The target is osmotically inducible protein OsmC.

Target sequence: MADTIHTKIEFFQDEGGKASTDSGYTVNILGGENSARPYELLFMALASCLYSTFEDVYKKKRLSCDSVSVEISGEKREEVPKFLKVCDVKFTVKAADKQSGFEKSFELACKYCSIYQTVTMVAEMRTEILFID

Starting binder: GNEEFVAELKRDVARRAAGLSSEEADAILEIIDDILAENPDPEPDRYGGNSPEEQQALLRDVIEDLLEEALQ

Every structure and every change in binding described here is computed, and none is measured.

Problem: How does A57V, in the binder's third helix, compare with the start?

Solution: It comes out far behind in the prediction. Binder Ala57 lies against target Tyr112 and hydrogen-bonds to it through the backbone, whereas the valine variant cannot be placed reliably. Branching so close to the backbone may spoil this approach.

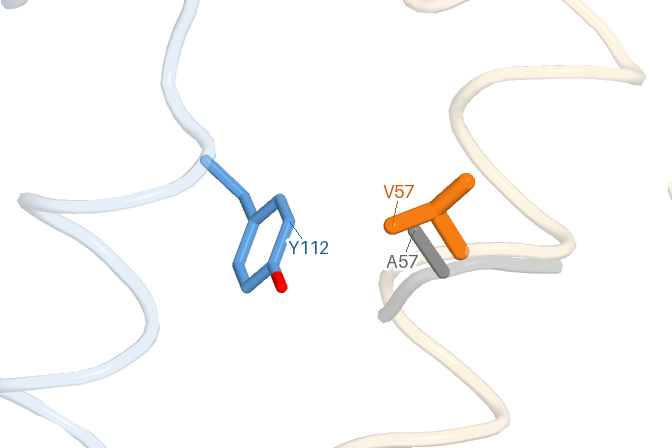
A57V beside target Tyr112, with the old side chain gray, the new one orange and the target blue. Each close-up shows one of several predicted models, with close polar atoms joined by dashes; the description keeps to bonds found in a majority of the models.

Problem: What does E54N/L58Y/E69A do to the starting binder?

Solution: It ranks far worse, with no dependable binding geometry. In the starting binder, Glu54 grazes target Tyr112, Glu69 pairs with target Lys98, and Leu58 nestles among target Val57, Leu108 and Tyr112. Tyrosine may overfill that hydrophobic patch, though no replacement is isolated.

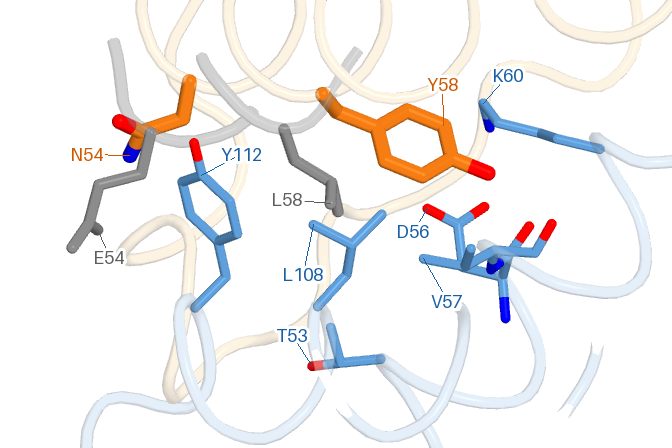
L58Y and E54N laid onto the earlier design's pose, near target Val57, Leu108 and Tyr112.

Problem: How does D33A/R46D/L58V fare?

Solution: It is predicted to be very harmful, leaving the complex uncertain. Binder Asp33 and Arg46 have little or no target contact to lose, so suspicion falls on position 58, where valine may be too short to fill leucine's place.

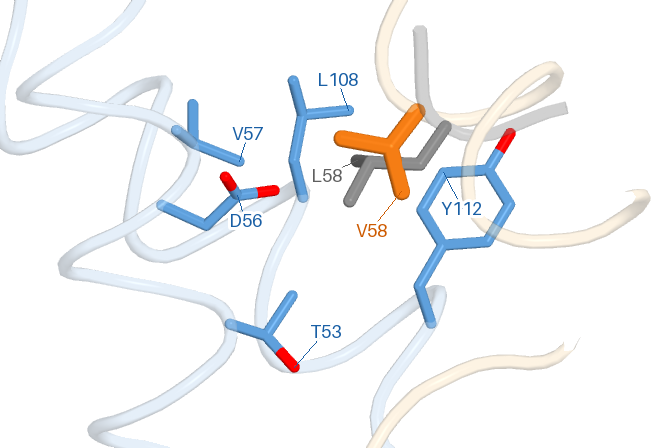
L58V near target Val57, Leu108 and Tyr112.

Problem: What follows from E38M/E54D/L58K?

Solution: The variant falls far behind and finds no trustworthy placement. Methionine cannot reproduce the salt bridge from binder Glu38 to target Arg62, and lysine brings charge to Leu58's hydrophobic site. Either could matter, as could shortening Glu54.

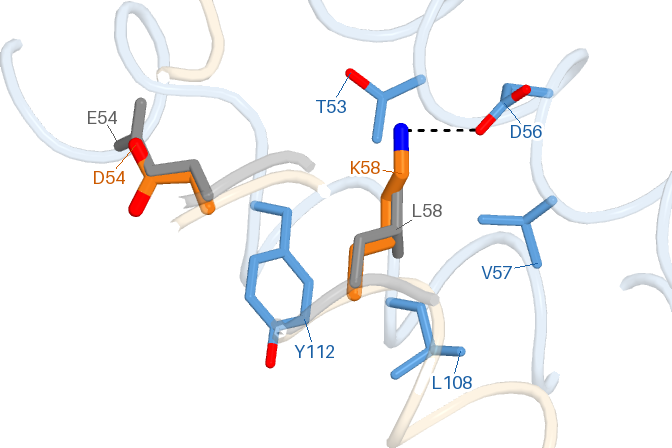
L58K and E54D near target Val57, Leu108 and Tyr112.

Problem: Where does D45S/Y47H/V62F rank?

Solution: Far worse, with its docking unresolved. In the starting binder, loop residue Asp45 has no steady partner, Tyr47 hydrogen-bonds to target Asp22, and Val62 rests on target Val57. Phenylalanine may be too bulky there, but the loop replacements could contribute.

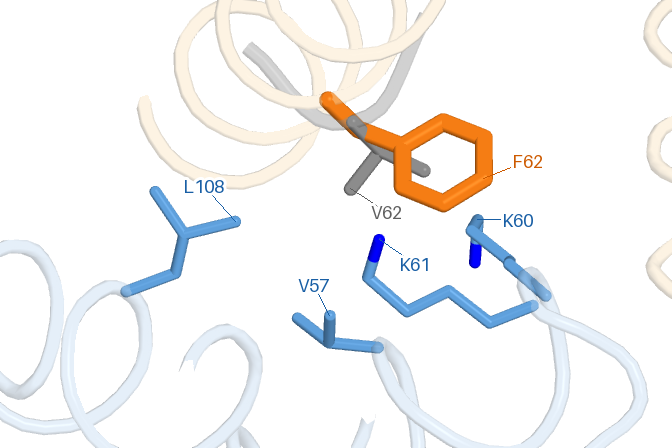
V62F near target Val57, Lys60, Lys61 and Leu108.

Problem: What about I31L/I35L/V62I, spanning the second and third helices?

Solution: It comes out ahead and becomes the running best. Binder Leu31 and Leu35 keep the isoleucines' contacts with target Arg62 and Lys60, respectively, while Ile62 touches target Lys60 as well as Val57. The long carbon stems of lysine and arginine can suit aliphatic partners, although no single replacement can claim the gain.

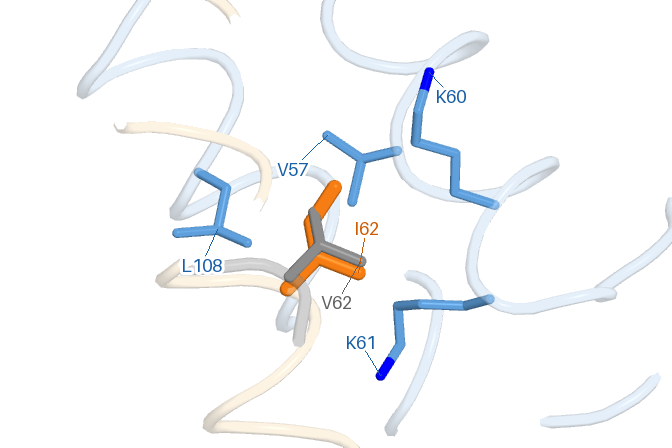
V62I near target Val57, Lys60, Lys61 and Leu108.

Problem: How does L35Q/D61E/I62G compare with this running best?

Solution: It ranks far worse, and no reliable complex emerges. Binder Asp61 touches target Leu108, forms a salt bridge with Lys111 and hydrogen-bonds to Tyr112, an arrangement that longer glutamate might disturb. Glutamine and glycine also sacrifice hydrophobic surface, and glycine tends to loosen helices.

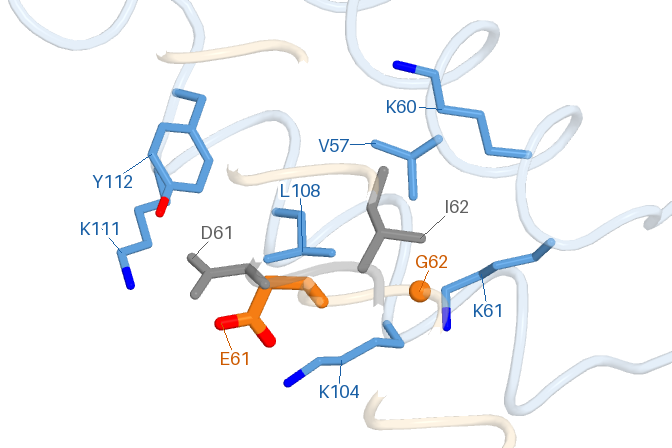
D61E and I62G near target Val57, Lys60, Leu108, Lys111 and Tyr112.

Problem: What is the effect of R46H/A57E/E69R?

Solution: It is predicted to be harmful. Binder Arg69 gives up the salt bridge to target Lys98 and sits near the like-charged target Lys61, a plausible cause. Binder His46 merely brushes the target's N-terminal stretch, and Tyr47 regains its hydrogen bond to target Asp22. Binder Glu57 preserves alanine's contacts with target Tyr112, so a longer side chain can be accommodated.

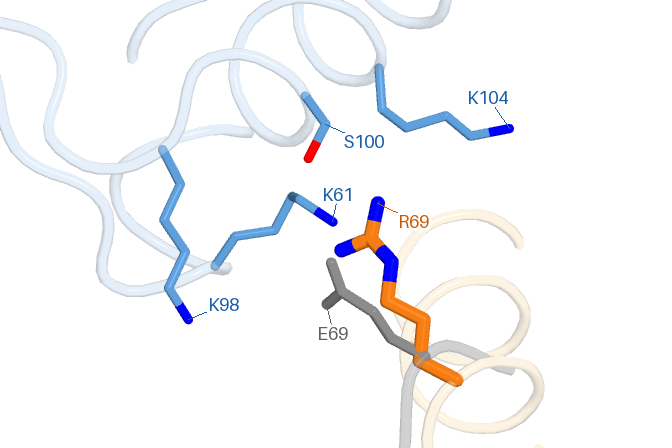
E69R near target Lys61, Lys98 and Lys104.

Problem: How does L31K/D61I/I62V perform?

Solution: It lands far behind, without a credible docked structure. Binder Lys31 brings positive charge to a position facing target Arg62, and Ile61 cannot supply aspartate's bonds to target Lys111 and Tyr112. These seem likelier causes than restoring the original Val62.

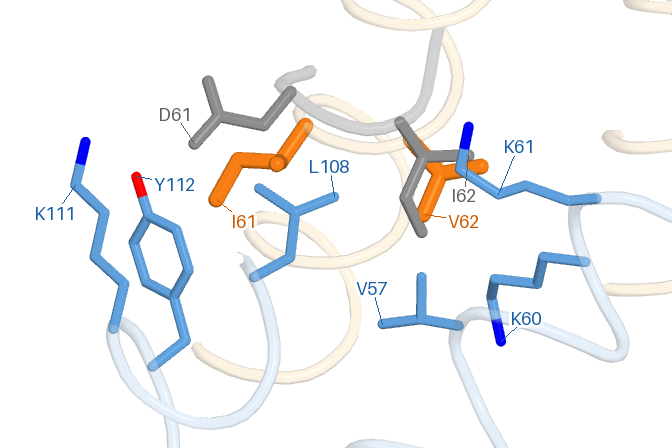
D61I and I62V near target Val57, Lys60, Lys111 and Tyr112.

Problem: What does L35N do alone?

Solution: It ranks worse. Binder Asn35 only skims target Lys60, where leucine sits firmly. Binder Leu31 shifts from target Arg62 to Lys60, and binder Asp34 gains a salt bridge with Arg62, without making up the loss. A nonpolar cover for the lysine's stem appears preferable.

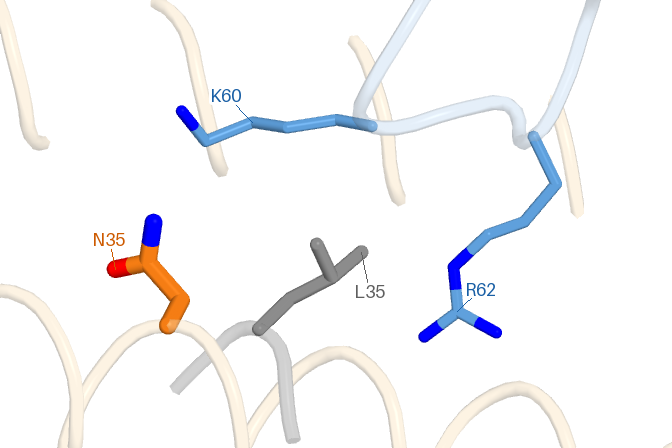
L35N near target Lys60 and Arg62.

Problem: Where does V6A/A14R/L31Y leave the design?

Solution: Far behind in the prediction. Binder Tyr31 keeps the contact with target Arg62 and adds a hydrogen bond to the backbone of target Lys60, while first-helix positions 6 and 14 have no steady target partner before or after. The contacts do not explain this loss.

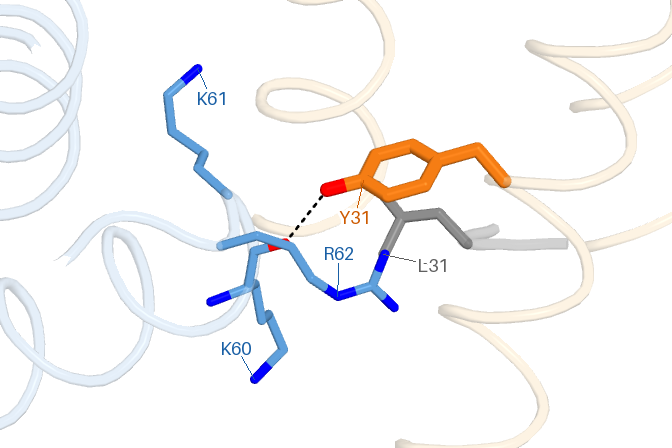
L31Y near target Lys60, Lys61 and Arg62.

Problem: What happens with E69A alone?

Solution: The replacement is predicted to be harmful. Binder Glu69 forms a salt bridge with target Lys98, and alanine makes no lasting contact. This isolated change suggests that the charge pair is useful.

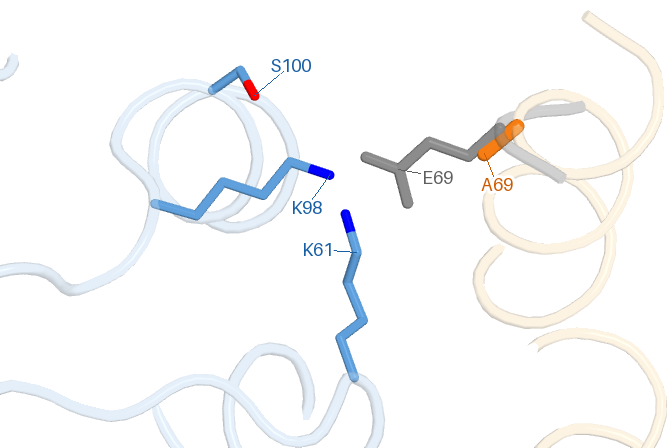
E69A near target Lys61, Lys98 and Ser100.

Problem: How does E23A/I62V/L71N compare?

Solution: It comes out about level, and the running best stays. Binder positions 23 and 71 make no steady target contact either way, and Val62 touches target Val57 and Lys60 just as isoleucine does. Either aliphatic residue seems adequate.

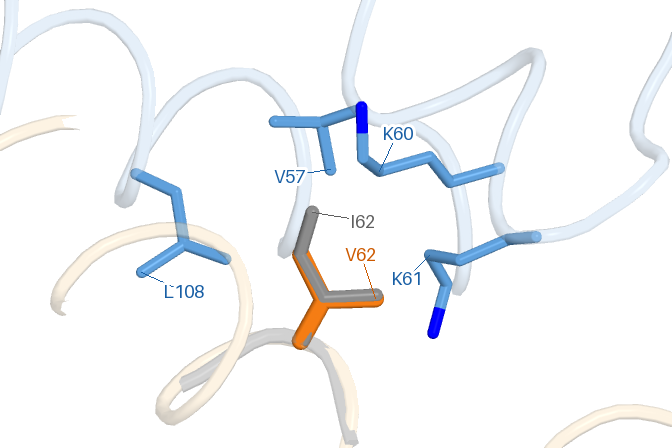
I62V near target Val57 and Lys60.

Problem: What comes of Y47L/A57V/D61Y?

Solution: It ranks worse. Binder Leu47 keeps tyrosine's contact with target Asp56, but binder Val57 loses the backbone hydrogen bond to target Tyr112 and hardly reaches it. Binder Tyr61 still bonds to Tyr112 but forfeits the salt bridge to target Lys111, and both it and Leu58 lose target Leu108. This cluster's loosening probably explains the decline.

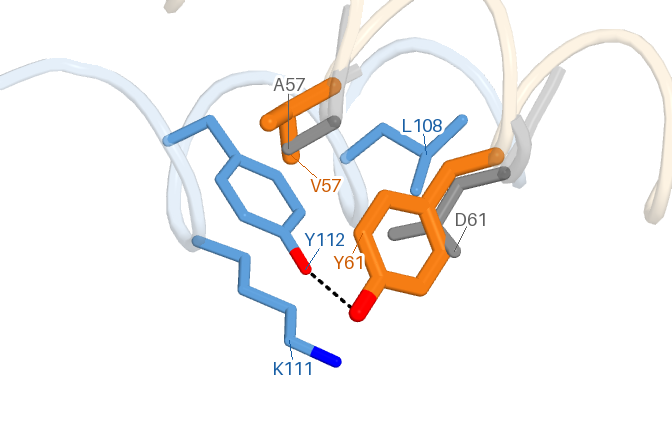
D61Y and A57V near target Leu108, Lys111 and Tyr112.

Problem: And E54I/D61V/D65Q?

Solution: The prediction puts it behind. Binder Val61 retains target Leu108 but loses Lys111 and Tyr112, and binder Ala57 loses its hydrogen bond to Tyr112. Binder Gln65 trades aspartate's salt bridge with target Lys61 for a neutral hydrogen bond. Fresh contacts from binder Ile54 to target Tyr112 and binder Ile62 to target Lys61 apparently cannot compensate.

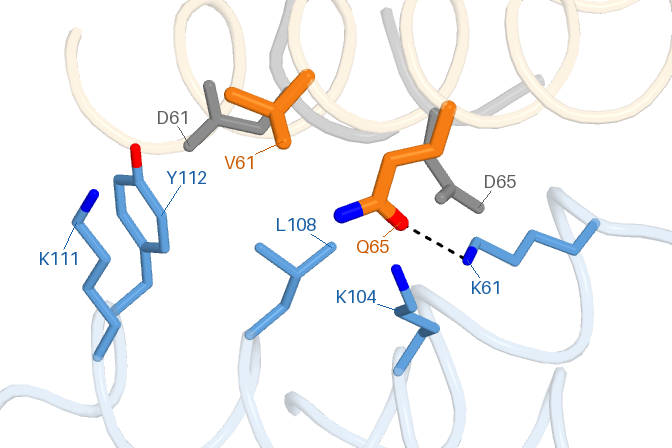
D61V and D65Q near target Lys61, Leu108, Lys111 and Tyr112.

Problem: How does N50R/E68D/L71Q fare?

Solution: It ranks better and becomes the running best. In the binder's loop, Asn50 only grazes target Tyr112, whereas the long, positive Arg50 forms a hydrogen bond with target Thr53 and a salt bridge with Asp56. Binder positions 68 and 71 still lack steady partners, making arginine the likeliest contributor, though it is not tested alone.

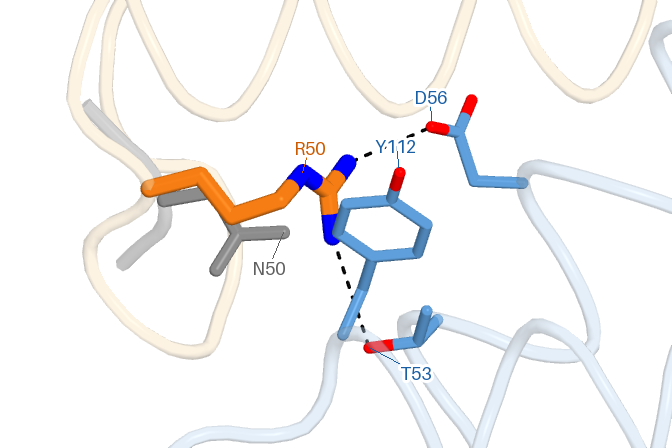
N50R near target Thr53, Asp56 and Tyr112.

Problem: What does Q55S, in the third helix, do?

Solution: It is predicted to be helpful and is kept. Neither glutamine nor serine holds a target contact here. Elsewhere, binder Pro40 gains a backbone hydrogen bond to target Lys60 and binder Tyr47 settles against target Asp56, while Arg50 loses its bond to target Thr53. The benefit may be indirect, through a repositioned loop.

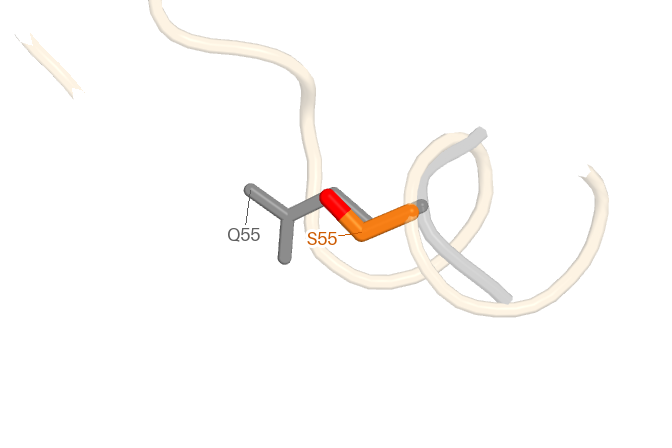
Q55S, with no target residue close enough to be drawn.

The best design overall carries I31L/I35L/N50R/Q55S/V62I/E68D/L71Q. It ranks far better than the start, and its interface is predicted with confidence.

Final binder: GNEEFVAELKRDVARRAAGLSSEEADAILELIDDLLAENPDPEPDRYGGRSPEESQALLRDIIEDLLDEAQQ

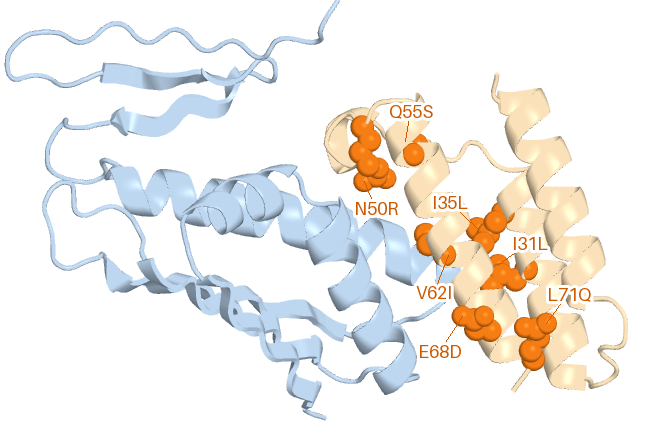
The final complex, with the target pale blue, the binder pale orange and side chains that differ from the start as orange spheres.

The predictions favor a binder whose third helix fits closely against target Val57, Leu108 and Tyr112, using alanine at 57, leucine at 58, and isoleucine or valine at 62. Binder leucines at 31 and 35 cover the target's Lys60 to Arg62 stretch. Around this core, the modelled interface matches charges, with binder Glu38, Asp61, Asp65 and Glu69 meeting target Arg62, Lys111, Lys61 and Lys98, respectively. Binder Arg46 and Arg50 answer target Glu55 and Asp56, with binder Tyr47 alongside and a small serine favored at 55.

The clearest things to avoid, each predicted to be harmful alone, are valine at binder position 57, asparagine at 35 and alanine at 69. Combined variants also caution against replacing Leu58 or Asp61, putting phenylalanine or glycine at 62, and placing positive charge beside the target's lysines and arginine.